A proline, the first of two in a row where a loop runs into a helix, marks this site on the DUF2249 domain-containing protein from Campylobacter. The binder was an antibody Fv with a heavy chain (HC) and a light chain (LC). All structures and binding outcomes here are a model's predictions, and none was measured.

The target sequence: MDFFTDWQEFDAAGATVKFYKKSQGGVEYIGFDSRKCVPPEPMVNALVALNFVKDETKKVVMVNHKFPMGLIPKIESKFDIAREDLDGDAVKLTISLKPGAVNEGFDTDAKCHG

The starting antibody: VH: EVQLVQSGAEVKKPGASVKVSCKASGYTFTYYAIHWVRQAPGQGLEWIGGIIPSNGATKYRRKFQGRVTMTADTSTSTVYMELSSLRSEDTAVYYCTRFNLELFGQTLDYWGQGTLVTVSS VL: DVQVTQSPSSLSASVGDRVTITCRSSQSLLSSLGINFFSWYLHKPGKAPQLLIYGASSRASGVPDRFSGSGSGTDFTLTISSLQPEDFATYYCLQSLALPNTFGQGTKVEIK

This is the structural model for those sequences.
């Protein structure tokens, strides 16, 4: 299944796959498909995508070979995750910033504060 | 208990192929990628590639591209690595290892016992 | 590819010594989540490698607390606070942020 038909393709720095974008209803969606990536690449792509999400006007669509257990628990305090199960173990996640949450980059304070 | 049990030692001639098996137990096989690492005599550890068992997706280190094939059989929880066109410098101990996505820092947490592949005339 | 350079290549030490091994990465291994994709392994001849430290500083299950990891970004250190007879081995660092995963060249710790 092609999830990004008619989306605009773009290269994102640090990504290992092509990224796609589409605006709908005042929201820009940033999408990528990591189903054929071997770990750690799905995590790398997710982190690249989520760095774009600074407020409620951007969301991420991640397609992956399975639910990313290493990522989601670490971000769910700041993000809402909508899950759609696909064939087999594959998933499509729509990830958005929680109302009132602030994403200044993932844990940018951790570089200085531990 | 997580275990990765590999097939026994192999002796091969140059130009042949070898297929090493790695049977996983003690965890949900399709949840974790399996990577392969080798160590030639007197050398350090060298990453070869990895596979996602559930869909067969693979990534190989560039120097092995075209000579290595990794496959998975989910019905037996077994991963295979086949290396073709063997050369004497492919003599090494080959390890399968599990890439743990849940560890902070995502890394290789459990290792097979190793399989010695000797390539000699 | 990410290069990882390990130092020293070998050292001689006595039981009870404090040992330090360093690793430098050609690019930062610190993720935007504040996680270092960096680990340390112990390897003895005839045995499988054993994970010692993950995330730069976390000890794997069953690893004695004389092993500690430190550093972030590009510079990492493994410390053995009081070397034991079973610690004579070769130690490897690993970056796991990008494929291909890359190991340092190894540090052989030998009995003096």

Numbering is sequential along each chain and follows no antibody scheme. Each variant was made from, and compared with, the best design so far, called the parent sequence.

The first variant put tyrosine in place of LC Leu97, a CDR-L3 residue that grazed target Pro40 and Val44. It was expected to be a weaker binder. Tyrosine made only the same marginal contacts, so the larger ring apparently added bulk without adding useful packing.

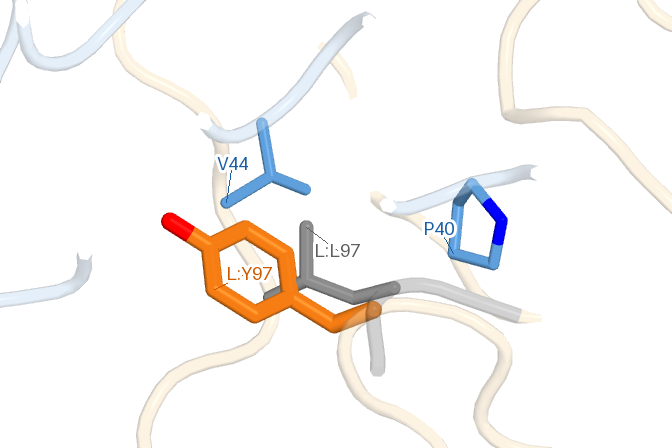
Tyrosine (orange) in place of LC Leu97 (gray), with target Pro40 and Val44 (blue). Dashes in these pictures mark polar contacts in a single prediction; the discussion ignores those that don't recur across predictions.

Next door, threonine was tried in place of LC Ser96, which lay at the edge of contact with target Pro40. The edit was predicted to be deleterious. Threonine touched that proline just as lightly, and the contacts did not explain the loss.

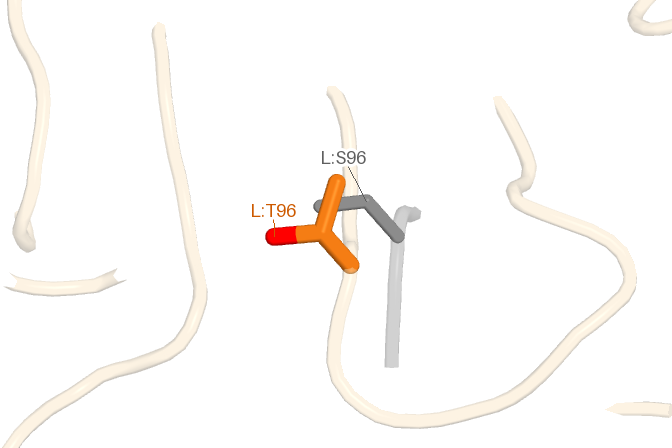
Threonine in place of LC Ser96.

Two edits then came together: glutamate in place of HC Phe104, which rested against target Lys74 from CDR-H3, and leucine in place of LC Ser32, which met target Phe106 from CDR-L1. The pair was expected to enhance affinity, and both entered the parent sequence. The leucine kept the Phe106 contact and also reached target Leu47 and Asn51, while the glutamate only skimmed Lys74. Broader hydrophobic coverage was a plausible cause, though a negative charge near the lysine may also have helped. Neither edit was tested alone.

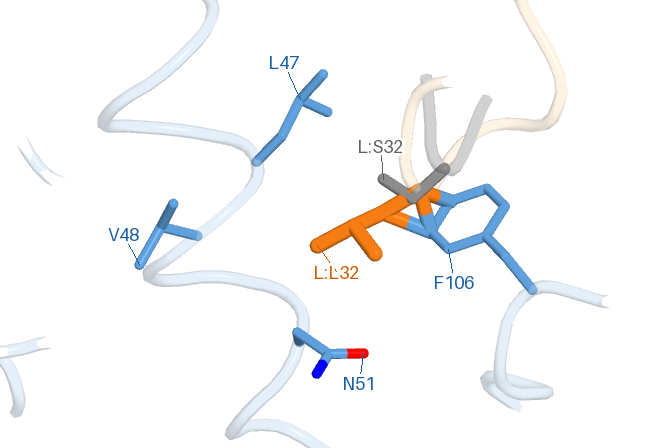
Leucine in place of LC Ser32, with target Leu47, Val48, Asn51 and Phe106.

In CDR-H1, leucine went in place of HC His35, which in the parent sequence formed a hydrogen bond to the backbone of target Pro39. This variant was expected to be a much weaker binder. Leucine found no stable contact, and LC Leu99 lost its packing against target Val38, although LC Phe37 gained contact with target Pro40. A hydrocarbon side chain cannot form the histidine's hydrogen bond, which probably accounted for part of the cost.

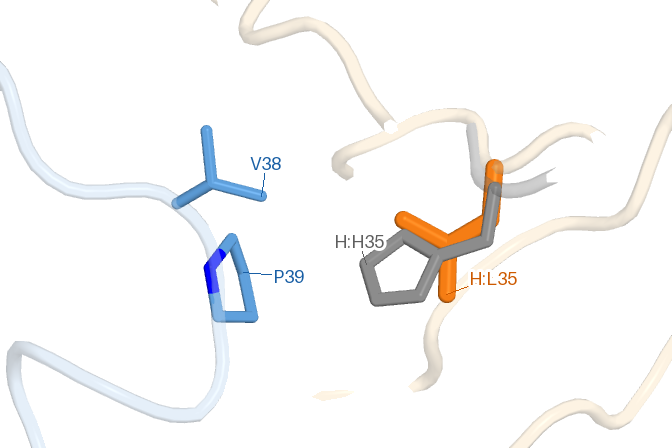
Leucine in place of HC His35, with target Val38 and Pro39.

Valine in place of HC His35 changed the same hydrogen-bonding residue. It was expected to reduce affinity, though less severely than leucine. Valine likewise made no lasting contact. HC Phe99 lost its packing on target Pro40, while HC Glu102 picked up target Met69. Together, the two variants suggested that this position needed a polar group able to reach the target backbone.

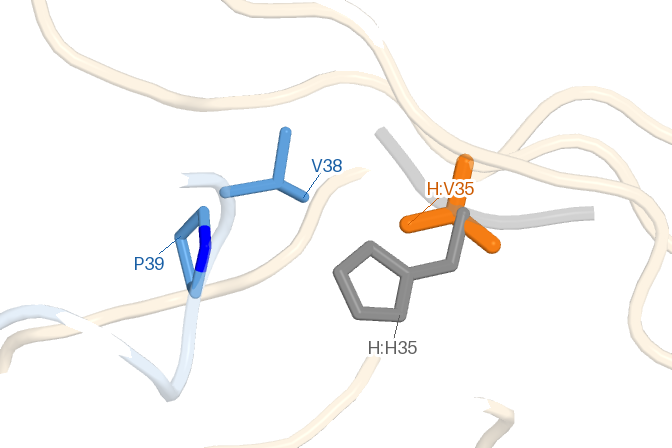
Valine in place of HC His35, with target Val38 and Pro39.

Another variant combined phenylalanine in place of HC Tyr31 with serine in place of HC Asn55. The CDR-H1 tyrosine had brushed target Lys66 and Met69, and the CDR-H2 asparagine had hydrogen-bonded to the backbone of target Arg35. The combination was predicted to be strongly deleterious. The antibody could not be placed on the target with confidence, leaving no new contacts to interpret. Serine may have been too short to preserve the hydrogen bond, but the loss of the tyrosine hydroxyl could also have mattered.

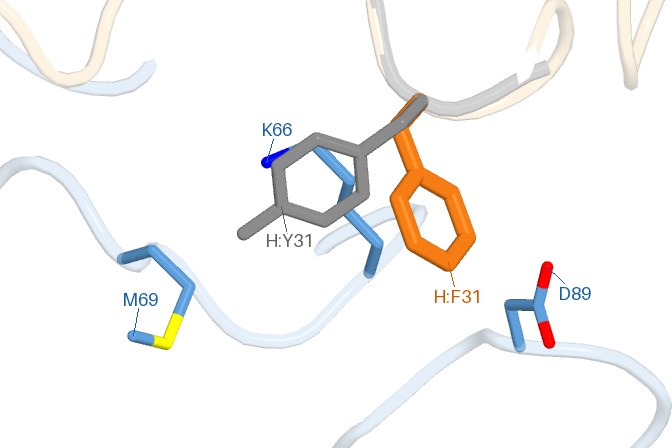
Phenylalanine in place of HC Tyr31, overlaid on the parent's pose, with target Lys66, Met69 and Asp89.

Tyrosine was then put in place of HC Lys59, a CDR-H2 residue that lay against target Val38 and formed a salt bridge with target Glu41. The edit was expected to reduce affinity sharply. No reliable binding arrangement emerged. Lysine offers an aliphatic stem for packing and a positive tip for pairing with an acid, and losing that charge was the likely problem.

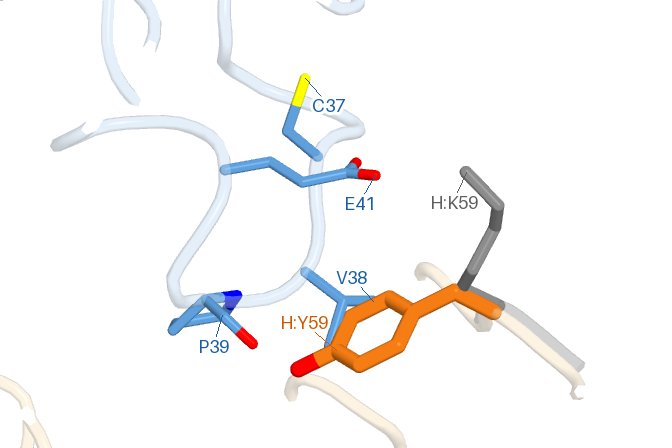
Tyrosine in place of HC Lys59, overlaid on the parent's pose, with target Cys37, Val38, Pro39 and Glu41.

In CDR-L1, phenylalanine went in place of LC Ser31, which only just reached target Leu47. The edit was predicted to be neutral and was not kept. The ring settled against target Val44, Leu47 and Val48, yet these added contacts brought no net gain. Perhaps the cost of accommodating a rigid ring offset the extra burial.

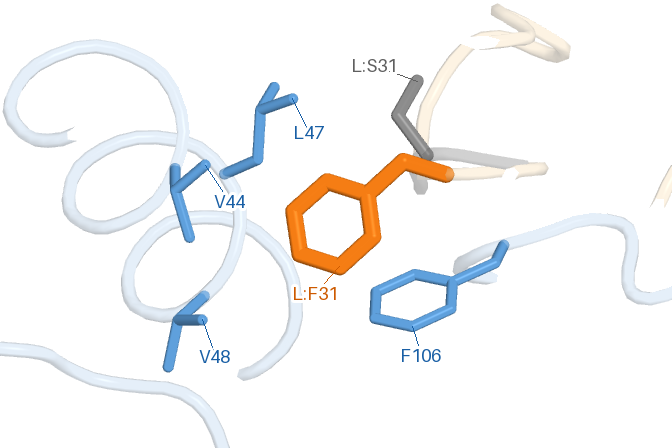
Phenylalanine in place of LC Ser31, with target Val44, Leu47, Val48 and Phe106.

The next variant carried glutamate in place of HC Ser54, in light contact with target His65 from CDR-H2, and phenylalanine in place of LC Leu99, which covered target Val38, Pro40 and Glu41 from CDR-L3. It was expected to be a weaker binder. Phenylalanine retained the leucine's partners, and HC Gln106 and LC Phe37 gained packing against target Pro40. The glutamate, however, came up against target Asp89. Repulsion between the two acids was a reasonable explanation, although the phenylalanine could have shared the blame.

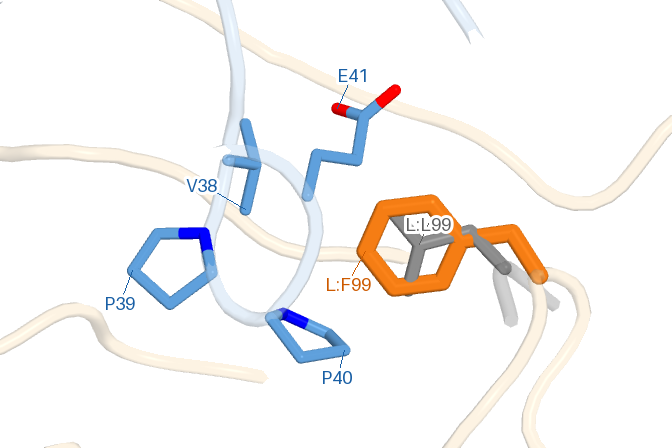
Phenylalanine in place of LC Leu99, with target Val38, Pro39, Pro40 and Glu41.

Methionine was tried in place of LC Ser31, the serine at the fringe of target Leu47. This variant was expected to be a much stronger binder and became the parent sequence. Methionine packed against Leu47, LC Phe37 gained target Val44 and Leu47, and LC Leu97 also closed onto Val44, while HC Leu101 lost its packing on target Pro39. Unlike phenylalanine at this position, the flexible side chain seemed to fill the space while letting its neighbours settle onto the helix.

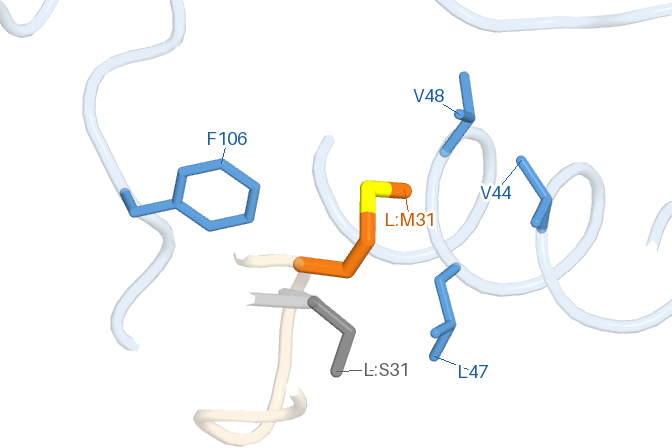
Methionine in place of LC Ser31, with target Val44, Leu47, Val48 and Phe106.

Tyrosine next went in place of LC Leu99, which still sat against target Val38, Pro40 and Glu41. The edit was predicted to be highly deleterious. The modelled complex was too uncertain for its contacts to be read. A large ring tipped with a hydroxyl may have fitted poorly in a space suited to leucine, a reading compatible with the earlier variant that carried phenylalanine here.

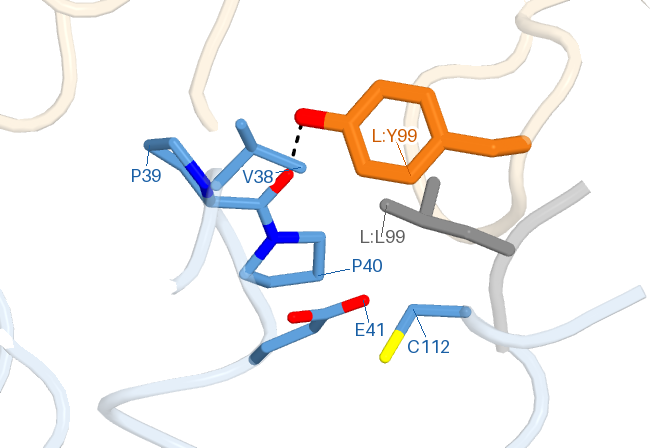
Tyrosine in place of LC Leu99, with target Val38, Pro39, Pro40, Glu41 and Cys112.

Proline in place of HC Glu102 was paired with valine in place of LC Ile35. Both old residues made only glancing contacts, the CDR-H3 glutamate with target Met69, Gly70 and Lys74, and the CDR-L1 isoleucine with target Met43, Leu47 and Lys74. Together the edits were expected to reduce affinity greatly. Proline merely brushed Gly70 and valine had no consistent partner, although LC Met31 gained target Val44. Such small contact changes hardly explained so large a loss. Proline may have distorted its loop, or valine may have loosened local packing.

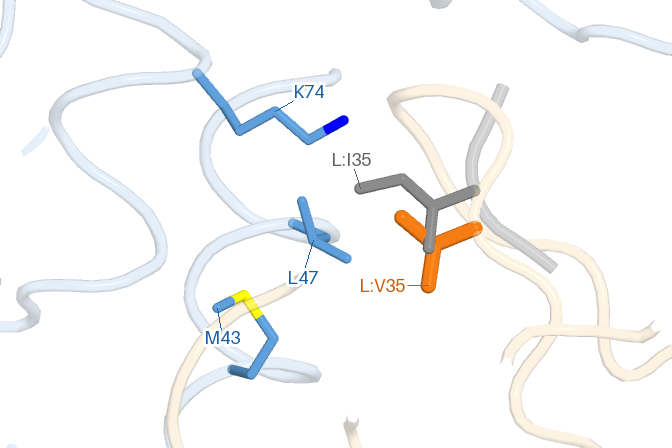
Valine in place of LC Ile35, with target Met43, Leu47 and Lys74.

A single edit then put glutamine in place of HC Glu102, on the margin of target Met69, Gly70 and Lys74. It was predicted to be neutral, and the parent sequence kept its glutamate. Glutamine stayed loosely in touch with Gly70 and Lys74, suggesting that the negative charge contributed little despite the nearby lysine.

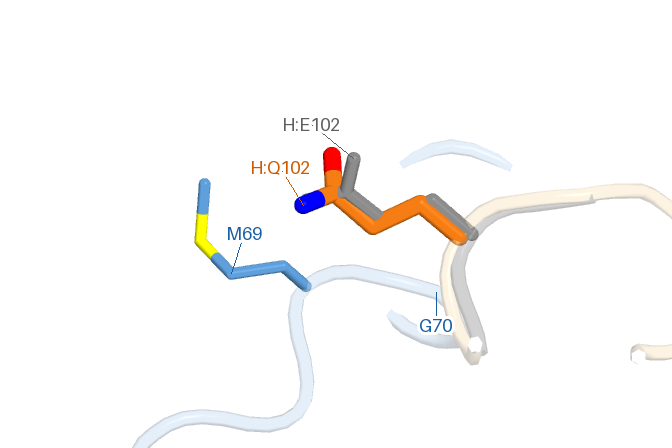
Glutamine in place of HC Glu102, with target Met69 and Gly70.

In CDR-H2, valine went in place of HC Ile52, which packed against target Val38, Pro39 and His65. The edit was predicted to be beneficial and was carried forward. Valine kept Val38 and His65 but gave up Pro39. Elsewhere, HC Glu102 gained a backbone hydrogen bond with target Lys74 and LC Met31 reached target Val44, while LC Leu33 lost its packing on target Leu47. Trimming one carbon may have let the whole antibody seat itself a little differently.

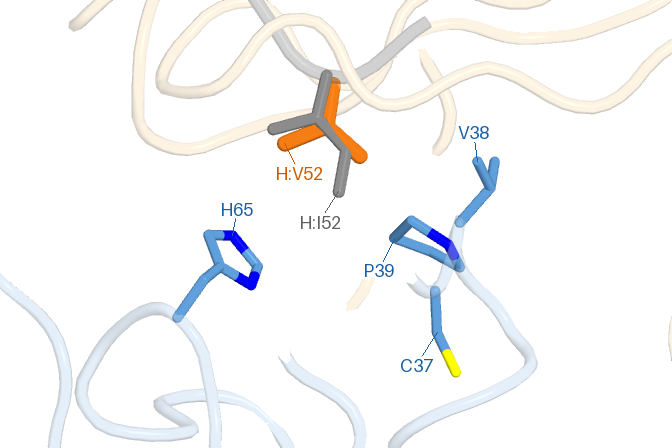
Valine in place of HC Ile52, with target Cys37, Val38, Pro39 and His65.

That variant was the best overall and was expected to be a much stronger binder than the starting antibody. It carried valine in place of HC Ile52, glutamate in place of HC Phe104, methionine in place of LC Ser31 and leucine in place of LC Ser32, and its interface was modelled with confidence.

The final antibody: VH: EVQLVQSGAEVKKPGASVKVSCKASGYTFTYYAIHWVRQAPGQGLEWIGGIVPSNGATKYRRKFQGRVTMTADTSTSTVYMELSSLRSEDTAVYYCTRFNLELEGQTLDYWGQGTLVTVSS VL: DVQVTQSPSSLSASVGDRVTITCRSSQSLLMLLGINFFSWYLHKPGKAPQLLIYGASSRASGVPDRFSGSGSGTDFTLTISSLQPEDFATYYCLQSLALPNTFGQGTKVEIK

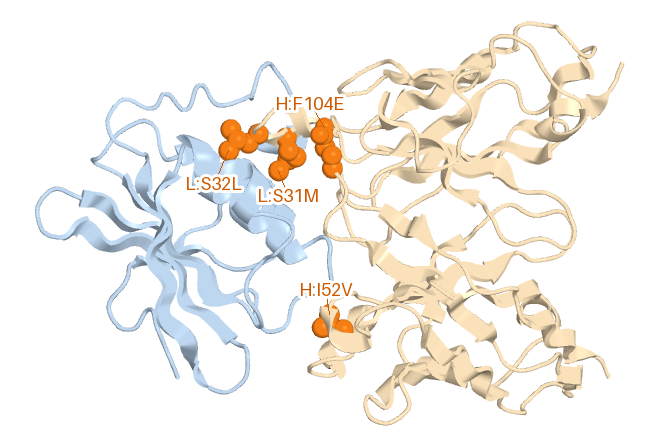
The final complex, with the target in pale blue, the antibody in pale orange and the side chains that differ from the start as orange spheres.

Around the target's paired prolines, the predictions favored specific polar partners: HC His35 for the backbone of target Pro39, HC Lys59 for the charge of target Glu41 and, less certainly, HC Asn55 for the backbone of target Arg35. HC Ala33 and Phe99 supplied packing on the prolines but were never varied. Modest aliphatic side chains suited HC 52, LC 97 and LC 99, and serine was preferred to threonine at LC 96.

Along the target helix bearing Met43, Val44, Leu47 and Leu50, the predictions favored a hydrophobic CDR-L1, above all a flexible methionine at LC 31, supported by LC Phe37 and probably LC Leu32. They argued against aliphatic replacements for HC His35 and against tyrosine at HC 59, LC 97 or LC 99. On the weaker evidence of paired edits, they also discouraged an acid beside target Asp89, proline at HC 102 and a shorter side chain at LC 35.